Editing a minibinder against a bacterial ribonuclease HI family protein

The target, a bacterial ribonuclease HI family protein: MKAFIDGASRGNPGPASTGVQLLDDSGAVLKEHGRTLGVQTNNVAEYEALLDALRLAKDLGATELLVHSDSLLLVKQVQGEYRVKNAGLALLKAKAAALIREFSVVKLVHVRRELNKDADRLANMALDGTPI

The starting design, an 82-residue minibinder: RISDEELERLRKAASRYPELEDKFMDLLEGGASDASIMEMVRLINSIERKKNDPELREAFRRALESYKGSSSAAELLAAFDQ

The two are predicted to dock like this:
């Protein structure tokens, strides 16, 4: 299973959301999801999008997940290459780690913004109040 | 914001200096504000007066040049070049 995730905020901090698209290995869309977060930083929204993807993939019975994110900070911190200084982000990383342990395999890859447009659209639809 | 490529280069160069690495993580996690970038400028200029580290100086200059979203980027570059 593949995931594309995006955290959006209108301001930093500002009104924030998650966008998640789950695909099977053939590239067929399994699930599209968006969630509002209230006022949050962009980095909190990116972590919340990861948590949503892990929960949704688990609910769909996935044991292996490839997560695509355009947040270099998220990818590097979850992989352990960058340390986490902020206490709020450390808590979110700990929650992600707990969910990741429920899978056989979770991989995170950094992708360019141009390759993450569907997740960005879903996050913006959530902020705009557009039904998904 | 600073480009991801230049951020990674700057992080690698800054990791040799514990005082810079801590401030760099504040910048990444909180976002690049003019105040936080100016604080980095002062720290790097202080290190350059003592250590003469051209690799660090060049990595920071490239990061500042890639910075988008603040009209004060020219002021930051001018302060750095002093």
């Amino acid at each position: 299973m593949k995931a594309f995730i995006d955290g959006a905020s209108r301001g930093n901090p500002g009104p924030a959301s998650t966008g998640v698209q789950l695909l099977d290995d053939s590239g067929a869309v399994l699930k599209e999801h968006g969630r509002t977060l209230g006022v949050q930083t962009n980095n909190v929204a990116e972590y919340e999008a990861l948590l949503d993807a892990l929960r949704l993939a688990k609910d769909l019975g996935a044991t292996e997940l490839l997560v695509h994110s355009d947040s270099l900070l998220l990818v590097k911190q979850v992989q352990g290459e960058y340390r986490v200084k902020n206490a709020g982000l450390a808590l979110l990383k700990a929650k992600a780690a707990a969910l990741i342990r429920e899978f056989s395999v979770v991989k995170l890859v950094h992708v360019r913004r141009e390759l993450n447009k569907d997740a960005d659209r879903l996050a913006n639809m959530a902020l705009d109040g557009t039904p998904i | 914001r600073i480009s991801d490529e230049e951020l990674e280069r700057l992080r690698k160069a800054a990791s040799r200096y514990p005082e810079l690495e801590d401030k760099f993580m504040d910048l990444l996690e909180g976002g690049a504000s003019d105040a936080s970038i100016m604080e980095m400028v002062r720290l790097i200029n202080s290190i350059e007066r003592k250590k003469n580290d051209p690799e660090l100086r060049e990595a920071f200059r490239r990061a500042l040049e890639s910075y988008k979203g603040s009209s004060s980027a020219a002021e930051l570059l001018a302060a750095f070049d002093q």

The site on the target combines helix residues Asn43, Leu72, Leu73, Lys76, Gln77 and Leu89, the strand residue His110, and loop residues Asn12, Asp70, Glu81 through Asn86, and Arg113. The binder faces it mainly with its first two helices. All structures and binding changes here come from a computer model's assessment of predicted interfaces, not from measurement. Each design is built from the best design so far and compared with it. Edited residues always belong to the binder, and the partners they contact belong to the target.

Design 1. The edit is Arg11→Ile, in the first helix, where the arginine rests against the target's Tyr82. Predicted binding is weaker, and the starting design stays. The model no longer places the binder with confidence. A short, branched side chain may be a poor substitute for arginine's long reach and flat tip against an aromatic ring.

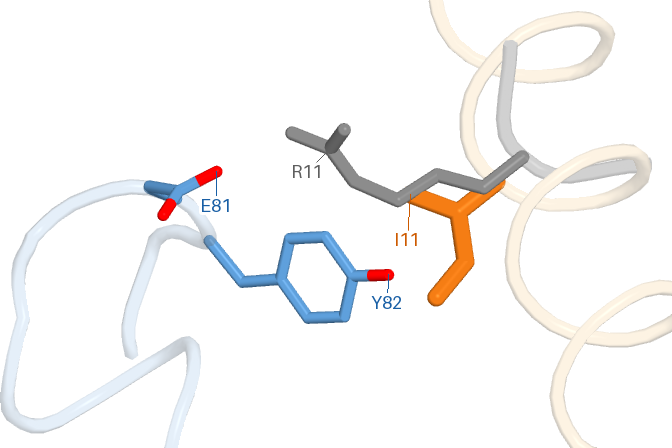
Arg11→Ile beside the target's Glu81 and Tyr82, with the old side chain in gray, the new one in orange and target residues in blue. Here and below, any dashes link polar atoms that lie close in one sampled model; the description keeps to bonds found in a majority of the models.

Design 2. Arg11→His changes the same neighbor of Tyr82. This design ranks better and becomes the best design so far. Histidine keeps the contact with Tyr82, while the binder's Glu8 trades its hydrogen bond to that tyrosine for a salt bridge with the target's Lys76. The gain may come from setting one ring against another, from the new charge pair, or from both.

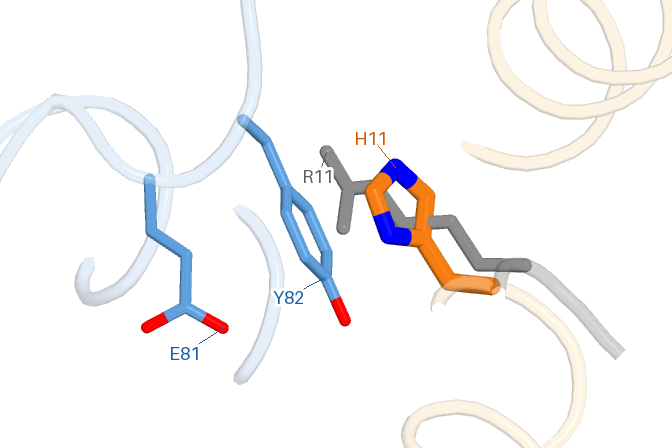
Arg11→His with the target's Glu81 and Tyr82.

Design 3. Arg1→Asn replaces a loop residue lying near the like-charged Arg113, and Glu21→Asp shortens a second-helix residue that leans on Arg83 and forms a salt bridge with it. The pair comes out behind in the prediction and is dropped. Asn1 finds no lasting partner, and Asp21 keeps the salt bridge but loses the packing. Lost side-chain contact may outweigh any relief from repulsion, though the edits cannot be separated.

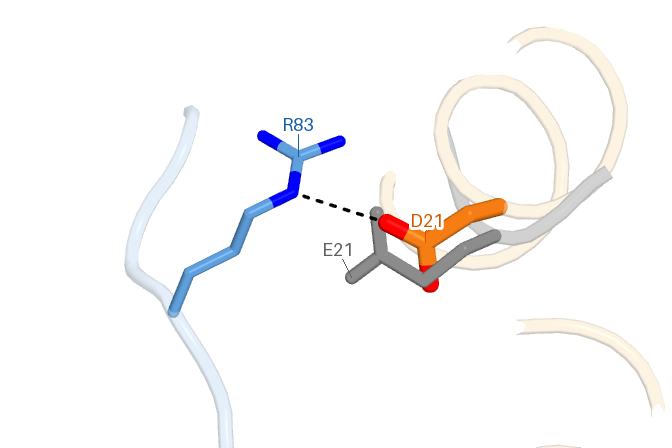
Glu21→Asp with the target's Arg83.

Design 4. Asp26→Gln neutralizes a residue that lies against Lys85 and pairs with its charge. Leu28→Ala trims one that packs against Leu73 and Tyr82 and hydrogen-bonds through its backbone to Asn43. Predicted binding is far weaker, so neither is kept. Gln26 only grazes Lys85, and Ala28 hardly reaches Asn43 or Leu73. Giving up both a salt bridge and hydrophobic packing probably explains the large drop.

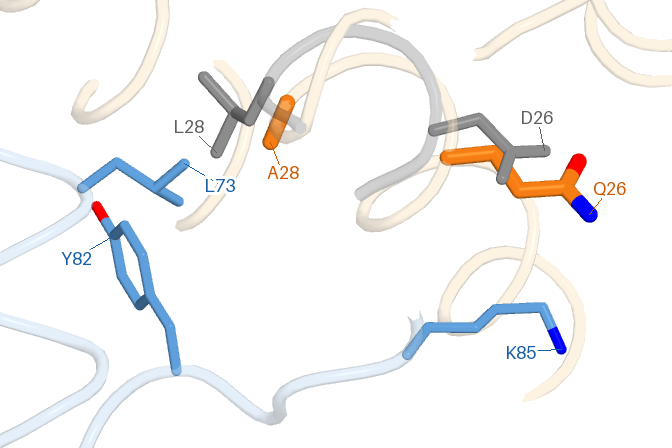
Leu28→Ala and Asp26→Gln with the target's Leu73, Tyr82 and Lys85.

Design 5. Glu5→Leu alters a first-helix residue with no steady partner. Glu8→Pro replaces one that touches Leu72 and Lys76, forms a salt bridge with the latter, and sits near the like-charged Glu81. The ranking is about the same, and design 2 stays. Leu5 remains out of contact, and Pro8 keeps only Leu72. The binder's Leu7 now settles against Leu72 and Tyr82, perhaps offsetting the lost salt bridge and some lost packing by its Met25 and Leu28.

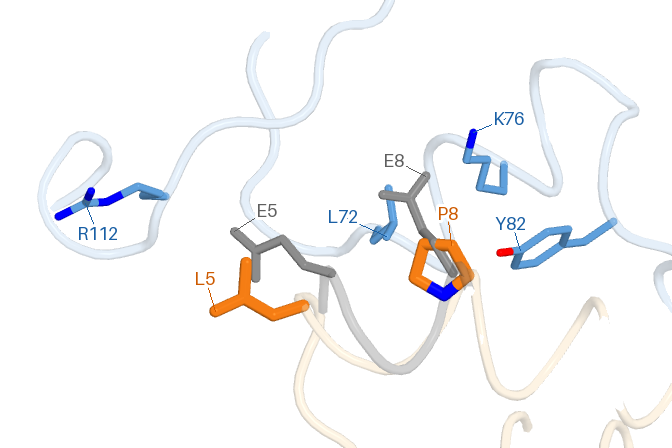
Glu8→Pro and Glu5→Leu with the target's Leu72, Lys76, Tyr82 and Arg112.

Design 6. Glu21→Ile removes the acid paired with Arg83, while Gly30→Met adds a side chain where the second helix just brushes Asn12. The design ranks worse and is set aside. Ile21 has little contact with Arg83, and Met30 makes a backbone hydrogen bond to Asn12. That bond apparently does not make up for losing the salt bridge and packing at Arg83.

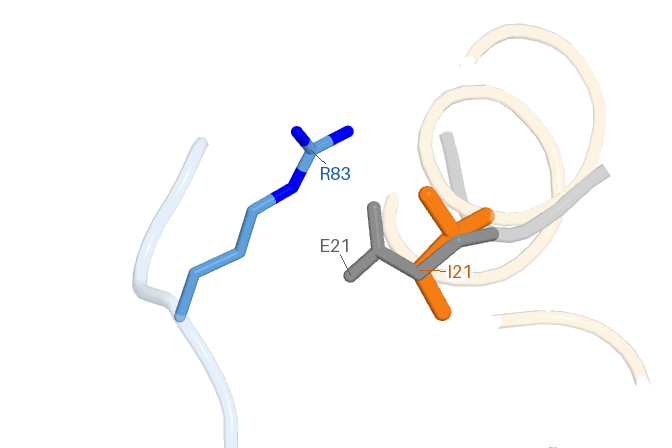
Glu21→Ile with the target's Arg83.

Design 7. Glu8→Arg reverses the charge facing Lys76, and Asp22→His replaces a second-helix residue that forms salt bridges with Arg83 and Lys85. Together they fall far behind in the prediction and are discarded. No reliable binding pose emerges. Both edits take negative charge away from positive target residues, and Arg8 could also repel Lys76, so either may be responsible.

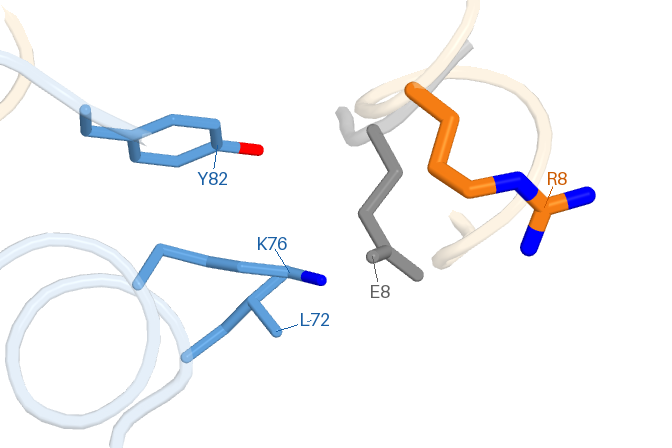
Glu8→Arg with the target's Leu72, Lys76 and Tyr82.

Design 8. Met25→Leu changes a second-helix residue nestled against Tyr82 and Arg83, and Gly30→Asp puts an acid at the light contact with Asn12. Predicted binding weakens, and design 2 remains the best design so far. Leu25 keeps both partners and adds Lys85, while Asp30 still only skims Asn12. However, the binder's Asp22 loses its salt bridge to Lys85, and its Leu28 leaves Tyr82. The cost may lie in these disturbed neighbors.

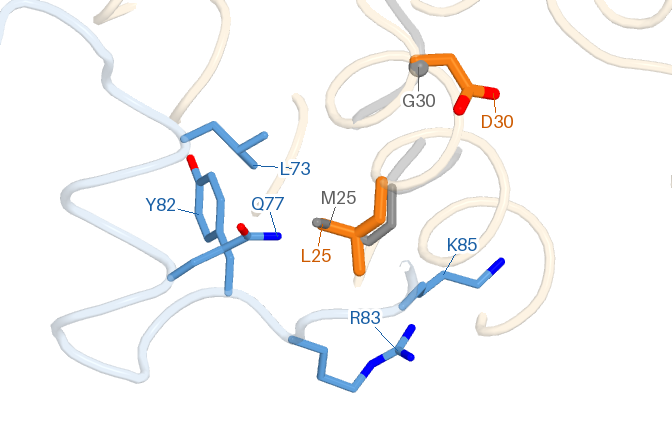
Met25→Leu and Gly30→Asp with the target's Leu73, Gln77, Tyr82, Arg83 and Lys85.

Design 9. Glu8→Leu makes the partner of Leu72 and Lys76 hydrophobic, while Leu28→Arg brings charge to the contact with Leu73 and Tyr82. This combination ranks worse and is not kept. Leu8 touches Leu72, Lys76 and Tyr82 but cannot form a salt bridge. Arg28 retains Leu73 and the backbone bond to Asn43, yet loses Tyr82. A charge beside hydrophobic Leu73 may be costly, as may the missing charge pair.

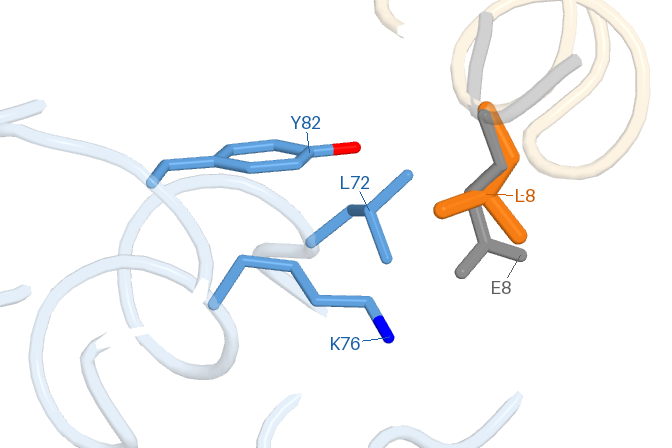
Glu8→Leu with the target's Leu72, Lys76 and Tyr82.

Design 10. Glu8→Phe alone replaces the acid that meets Leu72 and Lys76. It comes out behind in the prediction, so Glu8 stays. The ring lies against Leu72 and Tyr82 but gives up Lys76 entirely. Its packing seems not to repay the lost salt bridge. Since the design with Pro8 holds level without that bridge, the cost probably depends on how the surrounding residues adjust.

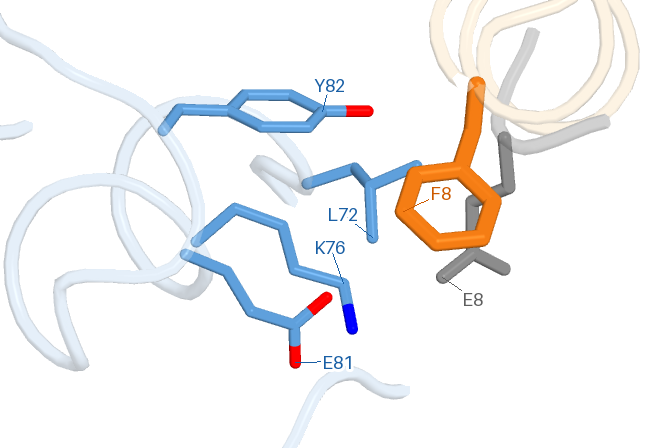
Glu8→Phe with the target's Leu72, Lys76, Glu81 and Tyr82.

Design 11. Asp22→Ser removes the acid shared by Arg83 and Lys85, and Met25→Val shortens the side chain against Tyr82 and Arg83. The design ranks far worse and is dropped. The model cannot settle on a pose. As in design 7, a large loss accompanies the removal of Asp22, suggesting that its charge matters, although valine may also be too small for its place.

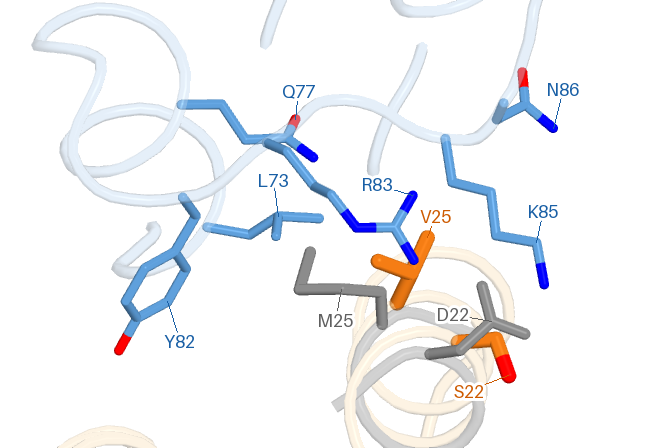
Met25→Val and Asp22→Ser, overlaid on the earlier design's pose, with the target's Leu73, Gln77, Tyr82, Arg83, Lys85 and Asn86.

Design 12. Met25→Ile again changes the neighbor of Tyr82 and Arg83, and Ser36→Ala alters a third-helix residue with no lasting target contact. Predicted binding is stronger, making this the best design so far. Ile25 packs against Tyr82 and Lys85. The binder's Phe24 now reaches Tyr82 and its Asp22 leans on Arg83, though its Glu21 loses the salt bridge there. Closer packing around Tyr82 is a plausible reason, but Ala36, still away from the target, could help by stabilizing its helix.

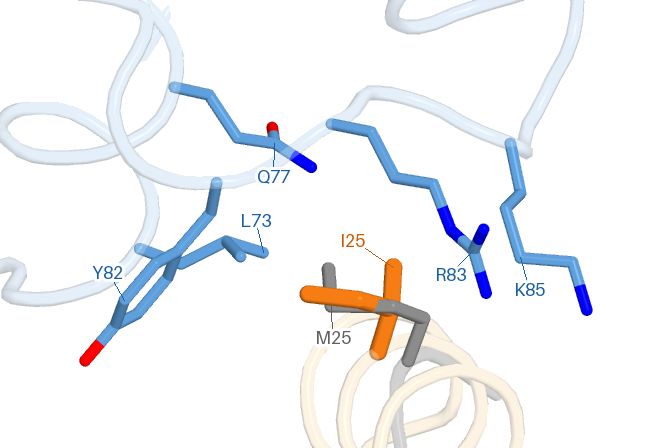
Met25→Ile with the target's Leu73, Gln77, Tyr82, Arg83 and Lys85.

Design 13. His11→Tyr enlarges the ring against Tyr82, and Leu28→Met puts a more flexible chain at the contact with Leu73 and Tyr82. The pair comes out ahead in the prediction, and both edits carry forward. Tyr11 keeps Tyr82 and adds a hydrogen bond to the backbone of Glu81. Met28 spans Leu72 and Leu73, leaving Tyr82 but retaining the backbone bond to Asn43. The binder's Glu21 also regains its salt bridge with Arg83. Either edit could supply the gain.

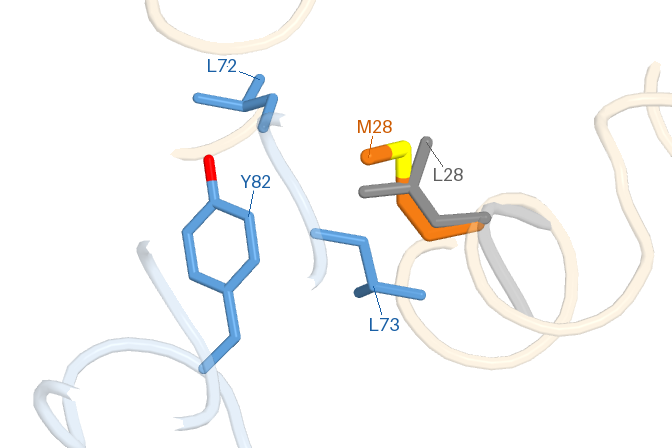
Leu28→Met with the target's Leu72, Leu73 and Tyr82.

Design 14. Tyr11→Ile removes the ring that engages Glu81 and Tyr82, while Ile25→Lys places a positive charge against Tyr82 and Lys85. Predicted binding is much weaker, and design 13 stays. The binder's placement becomes uncertain. Isoleucine at position 11 already fares poorly alone in design 1, and Lys25 may add repulsion from the target's Arg83 and Lys85.

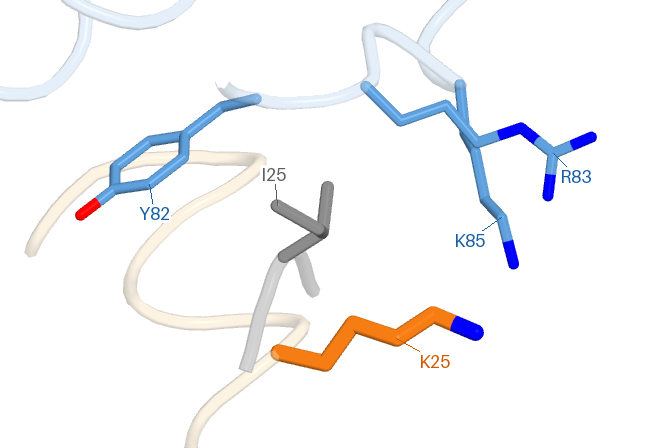
Ile25→Lys with the target's Tyr82, Arg83 and Lys85.

Design 15. Leu7→Tyr enlarges a first-helix residue that only lightly touches Leu72 and Tyr82. Glu29→Leu replaces a second-helix residue that hydrogen-bonds to Gln77 and to the backbone of Lys85 and Asn86. That glutamate also packs against Lys85, Asn86 and Leu89 and bonds to Asn43 through its own backbone. The design ranks far worse and is set aside. No dependable pose is found. Leucine cannot make glutamate's side-chain hydrogen bonds, a likely cause, though crowding by Tyr7 is also possible.

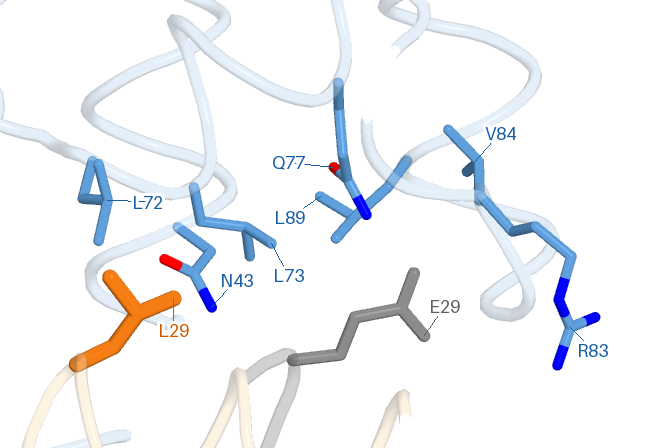
Glu29→Leu, overlaid on the earlier design's pose, with the target's Asn43, Leu72, Leu73, Gln77, Arg83, Val84 and Leu89.

Design 16. Tyr11→Phe keeps the ring against Tyr82 but removes the hydroxyl available to Glu81, and Ile25→Gln makes the neighbor of Tyr82 and Lys85 polar. The result is far behind in the prediction, and neither edit is kept. The model again offers no trustworthy pose. Because design 2 does well with His11 and no bond to Glu81, suspicion falls more on the polar residue at 25, but it is not tested alone.

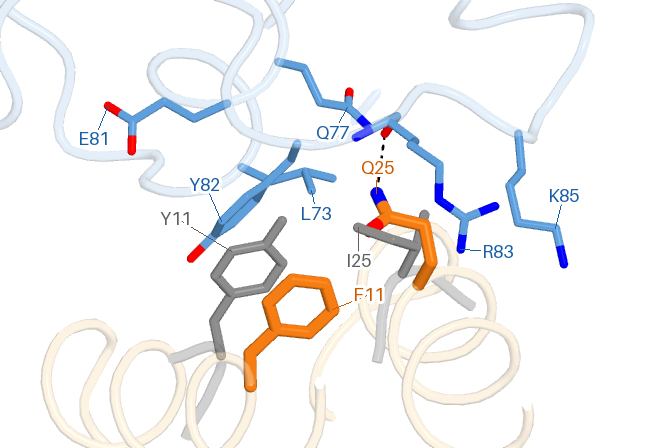
Ile25→Gln and Tyr11→Phe with the target's Leu73, Gln77, Glu81, Tyr82, Arg83 and Lys85.

Design 17. Asp4→Ser shrinks a first-helix residue that rests on Leu72 and His110 and hydrogen-bonds to the histidine. Predicted binding is weaker, so Asp4 stays. Serine scarcely reaches either partner, and the binder's Glu21 loses its salt bridge with Arg83. Aspartate's length and carboxylate probably help hold this end of the helix against the target.

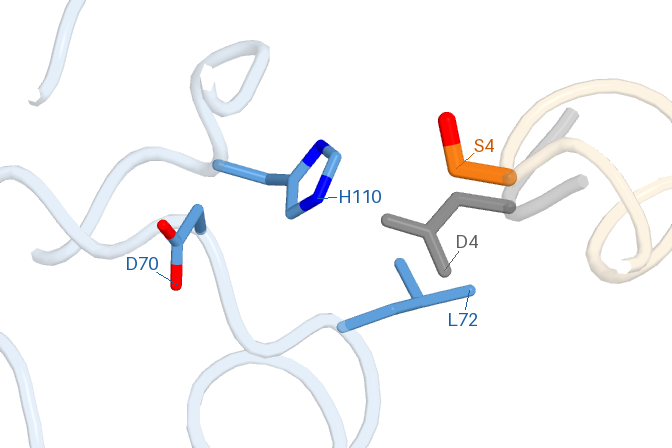
Asp4→Ser with the target's Asp70, Leu72 and His110.

Design 18. Arg1→Phe replaces the loop residue that lies against Arg113 despite their like charges. Asp26→Pro replaces a residue that packs against Lys85 and forms a salt bridge with it. This design ranks far worse and is discarded. Its pose cannot be predicted with confidence. Proline removes the charge pair and may distort the second helix, while the part played by Phe1 is unknown.

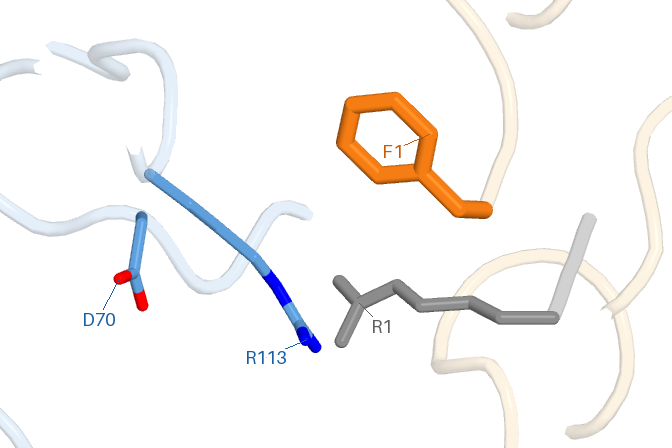
Arg1→Phe, overlaid on the earlier design's pose, with the target's Asp70 and Arg113.

Design 13 is the best overall. It carries Arg11→Tyr (by way of histidine), Met25→Ile, Leu28→Met and Ser36→Ala, ranks far better than the start, and has a confidently predicted interface.

Its sequence is: RISDEELERLYKAASRYPELEDKFIDLMEGGASDAAIMEMVRLINSIERKKNDPELREAFRRALESYKGSSSAAELLAAFDQ

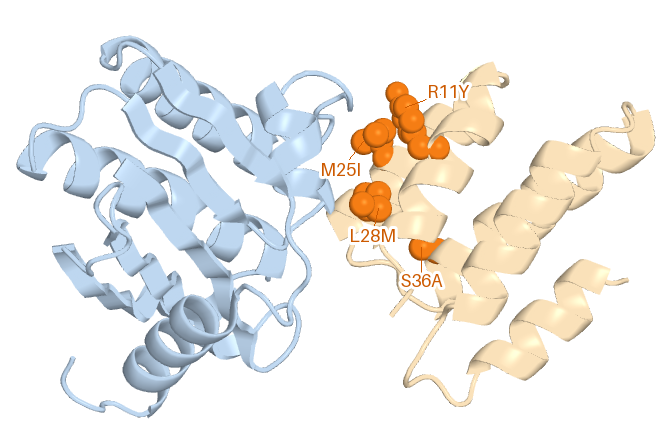
The final complex, with the target in pale blue, the binder in pale orange and side chains that differ from the start as orange spheres.

The predictions favor a binder that surrounds the target's Tyr82 and its two leucines, Leu72 and Leu73, with well-fitted side chains. Binder position 11 does best with a ring that can also hydrogen-bond, histidine or tyrosine. The favored design has hydrophobic Phe24 and Ile25 against Tyr82, and Met28 across the leucines. Shape seems to matter as well as hydrophobicity, since designs with leucine or valine at 25 fall behind, though both carry another edit.

Around this patch, the predictions favor keeping the binder's acids: Asp4 at His110, Glu8 at Lys76, Glu21 at Arg83, Asp22 between Arg83 and Lys85, Asp26 at Lys85, and Glu29 bonded to Gln77 and the loop backbone. They argue against isoleucine at 11, serine at 4 and phenylalanine at 8, each tested alone. Less certainly, because the edits come in pairs, they discourage polar or charged residues at 25, alanine or arginine at 28, and removing the acids of the second helix.